Researcher: The target is MJ0146, an uncharacterized ferredoxin from Methanocaldococcus jannaschii, and the binder is an antibody Fv.

Target sequence: MKIEINENFCKGCDICIVVCPRGVFEKSKKLNKKGIYPPIPVNPEKCTKCNLCILQCPDQAISIELSQE

Starting design: VH: QVQLVQSGAEVKKPGESVKVSCKASGYNFLSYLMHWVRQAPGQGLEWMGWIFAKIDYTQYNEKFKGRVTITADKSTSTAYMELSSLRSEDTAVYYCARFWREDHYWGQGTTVTVSS VL: DIQMTQSPSSLSASVGDRVTITCKASQNIYDTLAWYQQKPGKAPKLLISSASTLHSGVPSRFSGSGSGTDFTLTISSLQPEDFATYFCQQSSFLLATFGQGTKVEIK

In silico complex, binder last:
Amino acid sequence: MKIEINENFCKGCDICIVVCPRGVFEKSKKLNKKGIYPPIPVNPEKCTKCNLCILQCPDQAISIELSQE
Amino acid sequence: QVQLVQSGAEVKKPGESVKVSCKASGYNFLSYLMHWVRQAPGQGLEWMGWIFAKIDYTQYNEKFKGRVTITADKSTSTAYMELSSLRSEDTAVYYCARFWREDHYWGQGTTVTVSS
Amino acid sequence: DIQMTQSPSSLSASVGDRVTITCKASQNIYDTLAWYQQKPGKAPKLLISSASTLHSGVPSRFSGSGSGTDFTLTISSLQPEDFATYFCQQSSFLLATFGQGTKVEIK
């Protein structure tokens, strides 16, 4: 299971952090090349696959893959 | 210390609108959802919706969709809930609340009375 | 949509009694459940978060247990100040859903 943030799309709004009931994401402490603090999946093992983060992301920047571990 | 301070009690007639304010202090208003919950006399708690003020993004309980509007003013750290087309069954105490893991805070409540 | 069902709807107990209130979720909510106490004319007060975590300043006679769909609030020795209505809340940030409440009356 792999949770990915497409930094080409993400604008750093933090909705995924605030809606996740399991605390999967935290805000990065370092700016990326686009000048934003993107979310980082710091607790991917807590993910319940509820898709709240995917559904609420206005930038459609979040994906969850099952084939890579 | 987190505080949520709401506007005062309101008396309304059926068909009118009411707008309740909730001023947040003691935390970063833009980092959390602000919820609105109501409680009719002798009844349980009923979730109305939330706003994420950072991006002006809302989610509503389907029961109230079309009658409720939740907004925020970032510069004053204040959330608003407006309920239109009021009915007698909308008589309730209205709360703003911040629900975050172990840190849950409630406003003091705003009594709205709808009577002819 | 997650439904939260509490039981009982009300109960009467004596000071010193052990009181148990249950809350059932319509689907798995893991441990994302909070318990609140509410006295007349007051906003709800958080007792328990994450199913079992006692909130700061809450007396140790309160405890929470459960996970998945079945949750319990226990008051090990009821005190006069525990007269109140108790609510469970599914603590997902997307859909805050409440149980219908349990009124605890002290004889």

Where does the antibody sit?

Modeller: VH covers a hydrophobic, helical patch of the target at I15, I17 and V18, with C13, D14 and Q56 nearby. VL meets the target's loop residues P21, R22 and T48. Numbering is sequential along each chain, not by an antibody scheme. All the structures and binding effects here are computed, and none is a laboratory measurement.

Researcher: Take VL L95P, in CDR-L3, where the leucine has no steady contact with the target.

Modeller: It is predicted to improve binding and becomes the incumbent, the design later mutants build on. Proline makes no steady contact either, but VH L33 and W50 gain the target's V19, and W50 gains its Q56 as VL L94 loses it. Proline restricts the backbone, so it may act through loop shape.

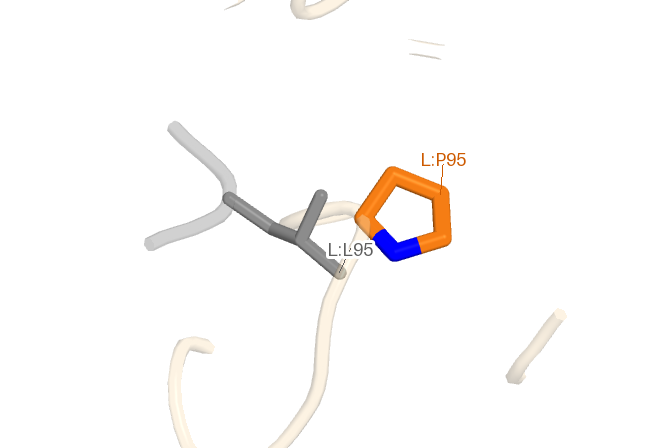
VL L95P, with the old side chain gray and the new one orange; target residues are blue in close-ups, though none is near enough to draw here. Each close-up shows one of several predicted models, with close polar atoms joined by dashes; the discussion ignores those that don't recur across predictions.

Researcher: VH Y57, in CDR-H2, packs against the target's I15 and hydrogen-bonds to its Q56. What does Y57R do?

Modeller: This too is predicted to improve binding, and it is carried forward. Arginine keeps both contacts and adds a hydrogen bond to the Q56 backbone, which its long reach and several donors probably allow. Elsewhere, changes include a new salt bridge from VH R101 to the target's E26.

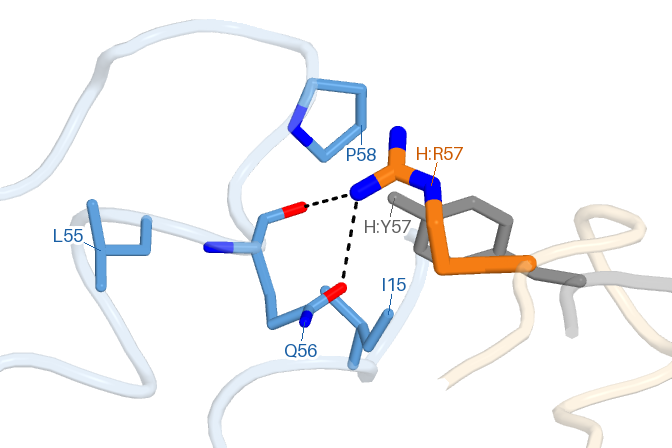
VH Y57R beside target residues I15, L55, Q56 and P58.

Researcher: What about VL T32Y? That CDR-L1 threonine only grazes the target's P21 and R22.

Modeller: The mutant is predicted to impair binding severely. Tyrosine packs against R22, while VL F93 loses the target's C50. A large ring may crowd this spot and shift the neighbouring loop.

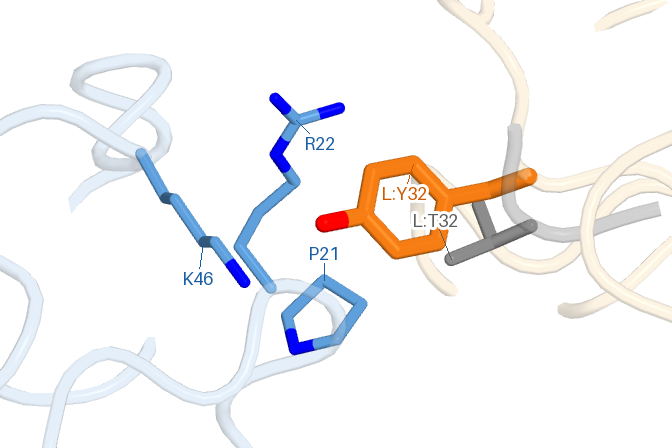
VL T32Y with the target's P21, R22 and K46.

Researcher: VL F93, in CDR-L3, rests on the target's T48 and C50. And with F93Y?

Modeller: Predicted binding is essentially unchanged, so phenylalanine stays. Tyrosine covers the same two residues, and its hydroxyl seems to add nothing.

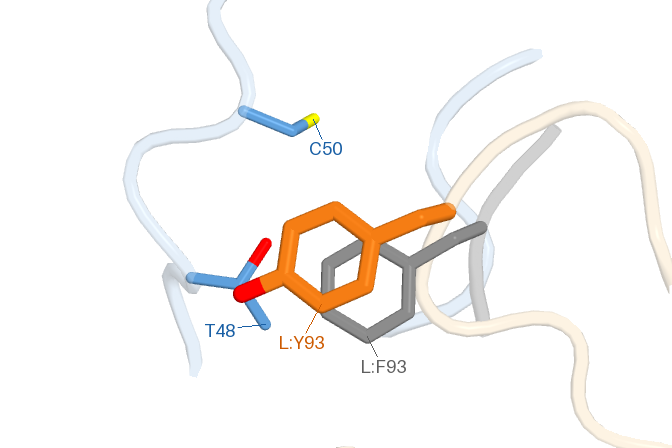
VL F93Y next to target residues T48 and C50.

Researcher: VH R101S replaces the CDR-H3 arginine that pairs with the target's E26.

Modeller: It makes little difference to predicted binding, and the incumbent stands. Serine has no steady target contact, so the salt bridge appears dispensable, perhaps because water competes well for both charges.

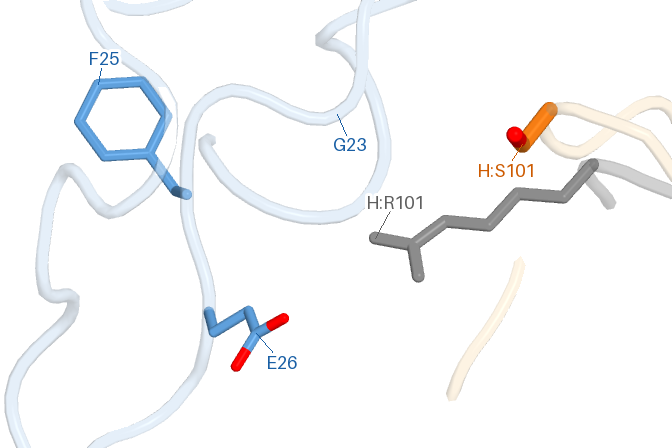
VH R101S with the target's G23, F25 and E26.

Researcher: VH F52, in CDR-H2, lies against the target's D14, I15 and V18. How does F52L fare?

Modeller: It is predicted to impair binding greatly. Leucine still reaches I15 and V18 but loses D14, and VL L94 picks up the target's V19. Hydrophobicity alone seems insufficient here; a broad, flat ring probably covers the surface better.

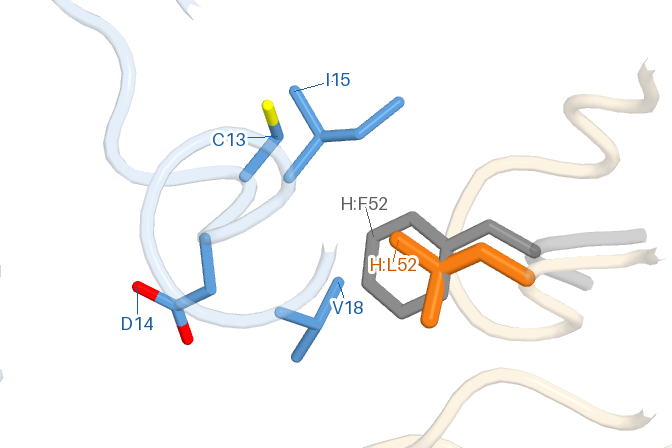
VH F52L against target residues C13, D14, I15 and V18.

Researcher: Suppose VH F52S comes with VH R57I, changing both that ring and the arginine on the target's I15 and Q56.

Modeller: Together they are predicted to impair binding sharply. The antibody has no reliable placement, so new contacts cannot be described. Serine lacks the ring and isoleucine has no side-chain donors, but their effects cannot be separated.

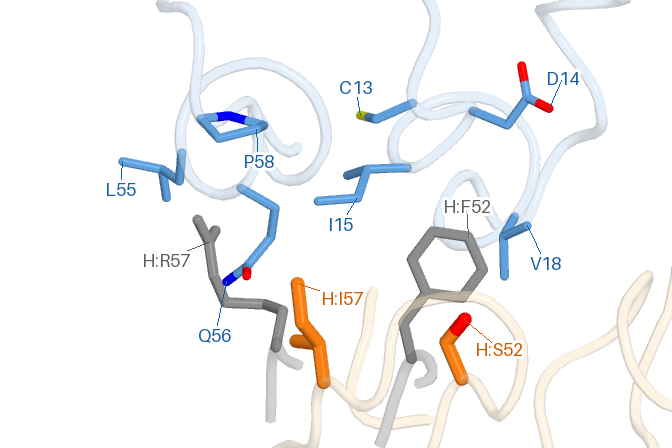
VH F52S and R57I with the target's C13, D14, I15, V18, L55, Q56 and P58.

Researcher: And VH F52L paired with VL S91G, at a CDR-L3 serine that brushes the target's P21?

Modeller: The pair is predicted to impair binding, though less than F52L alone, and is not kept. Leucine again covers only the target's I15 and V18, and glycine just skims P21. S91G may soften the loss, but the contacts do not show how.

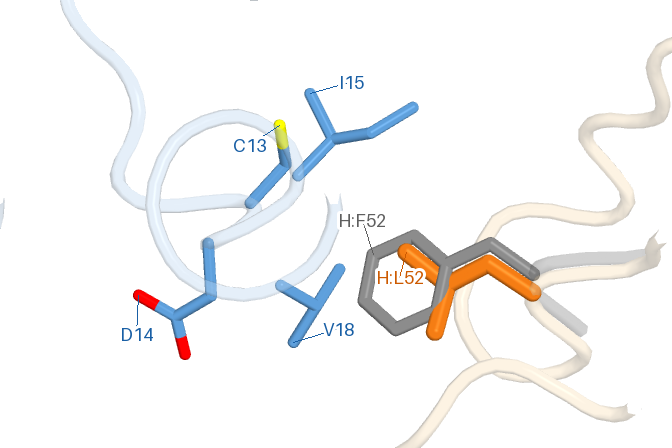
VH F52L, from the double mutant, near target residues C13, D14, I15 and V18.

Researcher: In CDR-L1, VL D31 forms a salt bridge with the target's R22, and VL T32 lightly touches that arginine and P21. What happens with D31N plus T32H?

Modeller: This mutant is predicted to impair binding by a wide margin. Asparagine hardly meets R22, although histidine packs against it and forms a hydrogen bond. The lost charge pair could be responsible, or another ring at VL 32, or both.

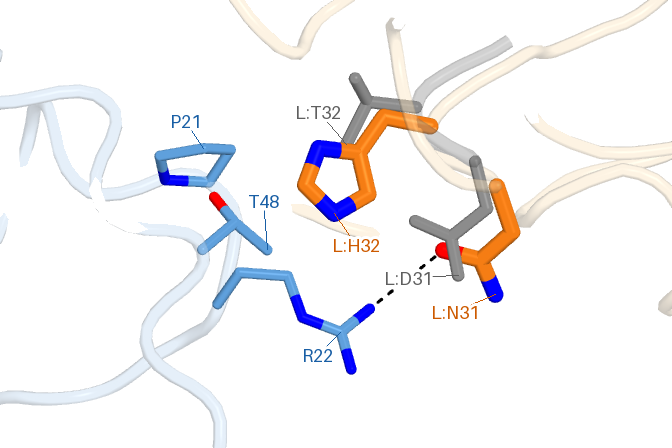
VL D31N and T32H with the target's P21, R22 and T48, the old binder overlaid on the new pose.

Researcher: VH F52D puts aspartate where the ring meets the target's D14, I15 and V18.

Modeller: That is predicted to impair binding heavily, and no dependable binding arrangement emerges. Beyond removing the ring, it would probably place a negative charge beside D14 and against hydrophobic side chains.

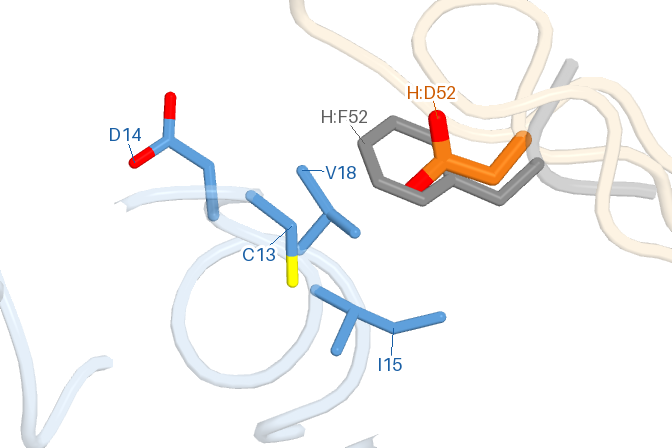
VH F52D with target residues C13, D14, I15 and V18.

Researcher: What of VH F52Y, at that same position, with VL S92L, where a CDR-L3 serine makes glancing contact with the target's P21?

Modeller: The combination is predicted to improve binding and becomes the incumbent. Tyrosine keeps the ring's contacts, adds packing on the target's C13 and hydrogen-bonds to its backbone. Leucine packs against P21 and R22. Meanwhile VL F93 loses the target's T48 and C50, and VL L94 loses its L52. The new contacts plausibly outweigh those losses, but neither substitution can be credited alone.

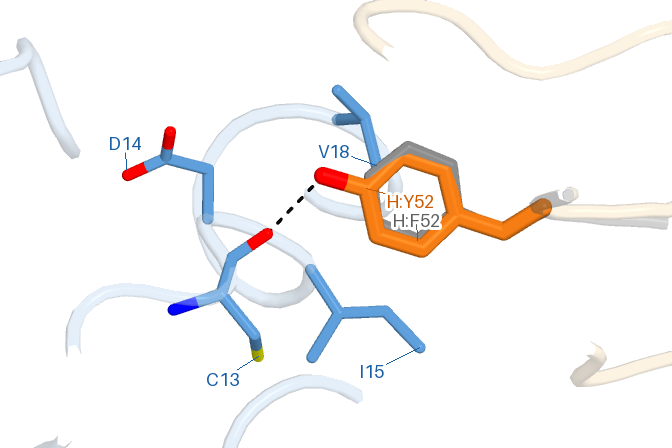
VH F52Y beside the target's C13, D14, I15 and V18.

Researcher: VH A53, in CDR-H2, has no lasting target contact. What does A53P change?

Modeller: Predicted binding holds level, and alanine remains. Proline also stays clear of the target, and the loop apparently accommodates it.

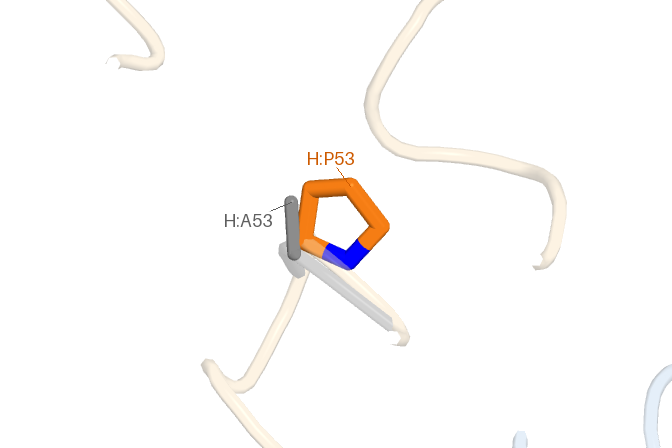
VH A53P, with no target residue close enough to draw.

Researcher: How about VL L92Q, replacing the leucine on the target's P21 and R22?

Modeller: It is predicted neither to improve nor to impair binding, so leucine is retained. Glutamine keeps P21 and trades R22 packing for a hydrogen bond to the target's T48, apparently an even exchange.

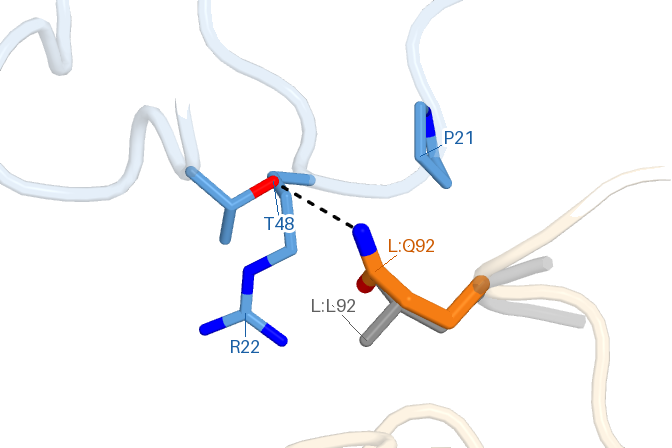
VL L92Q with target residues P21, R22 and T48.

Researcher: Consider VL S52T, in CDR-L2, with VL F93Y. Neither old residue touches the target steadily in this incumbent.

Modeller: The predicted effect on binding is negligible, and neither is adopted. Threonine stays out of contact, the new tyrosine grazes the target's C50, and VH Y52 loses its packing on the target's C13. Both substitutions are conservative and peripheral, which may explain the tolerance.

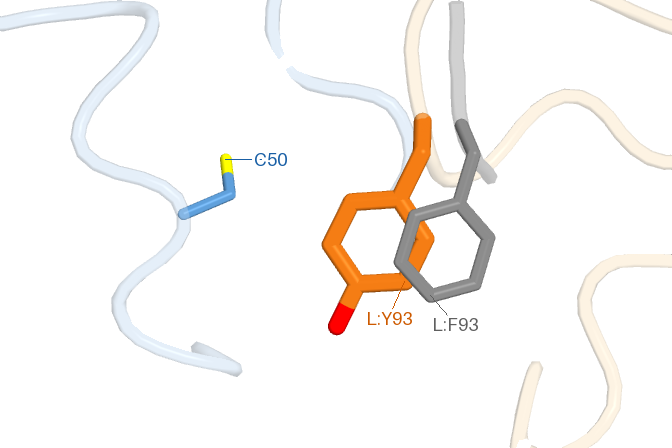
VL F93Y near the target's C50.

Researcher: VH L30, in CDR-H1, also lacks steady contact. And L30T?

Modeller: Binding is predicted to stay about the same, so the incumbent holds. Threonine does not engage the target either, which likely explains why the added polarity matters little.

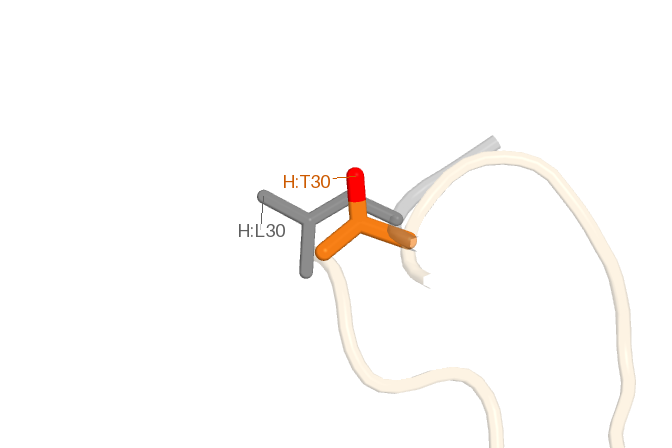
VH L30T, with no target residue within drawing range.

Researcher: VH Y52 covers the target's C13, D14, I15 and V18 and hydrogen-bonds to the C13 backbone. What does Y52N do?

Modeller: It is predicted to impair binding drastically, leaving the antibody's position uncertain. Asparagine can form hydrogen bonds, but probably lacks the reach and surface of the ring.

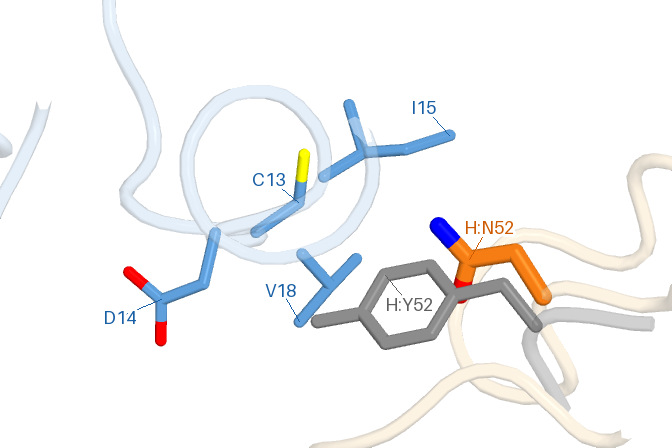
VH Y52N, overlaid on the earlier design's pose, with target residues C13, D14, I15 and V18.

Researcher: Which design comes out best overall?

Modeller: The one carrying VH F52Y and Y57R with VL S92L and L95P. It is predicted to improve binding greatly over the start, and its interface is modelled with confidence.

Final design: VH: QVQLVQSGAEVKKPGESVKVSCKASGYNFLSYLMHWVRQAPGQGLEWMGWIYAKIDRTQYNEKFKGRVTITADKSTSTAYMELSSLRSEDTAVYYCARFWREDHYWGQGTTVTVSS VL: DIQMTQSPSSLSASVGDRVTITCKASQNIYDTLAWYQQKPGKAPKLLISSASTLHSGVPSRFSGSGSGTDFTLTISSLQPEDFATYFCQQSLFLPATFGQGTKVEIK

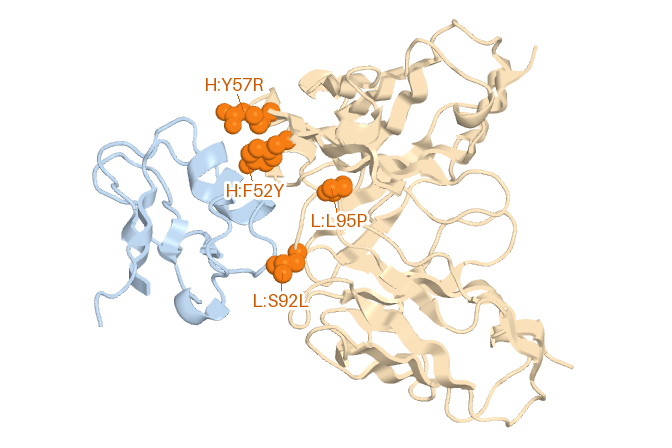
The whole final complex, with the target pale blue, the binder pale orange and side chains that differ from the start as orange spheres.

Researcher: So what does this target want from a binder?

Modeller: Above all, the predictions favor an aromatic ring at VH 52 over the target's D14, I15 and V18, with tyrosine also reaching the C13 backbone. They favor arginine at VH 57, packing on the target's I15 and hydrogen-bonding to its Q56. Around these, VH L33, W50, I55 and W100 supply hydrophobic cover and VH K54 pairs with the target's D14, though none of those is varied here.

In VL, the favored arrangement has proline at 95, leucine or glutamine at 92 against the target's P21, and a small threonine at 32 beside D31, which pairs with the target's R22. VH 30, 53 and 101 and VL 52 and 93 tolerate the substitutions tried. The predictions argue against leucine or small polar or charged residues at VH 52, and against bulky rings at VL 32, even when those add contacts.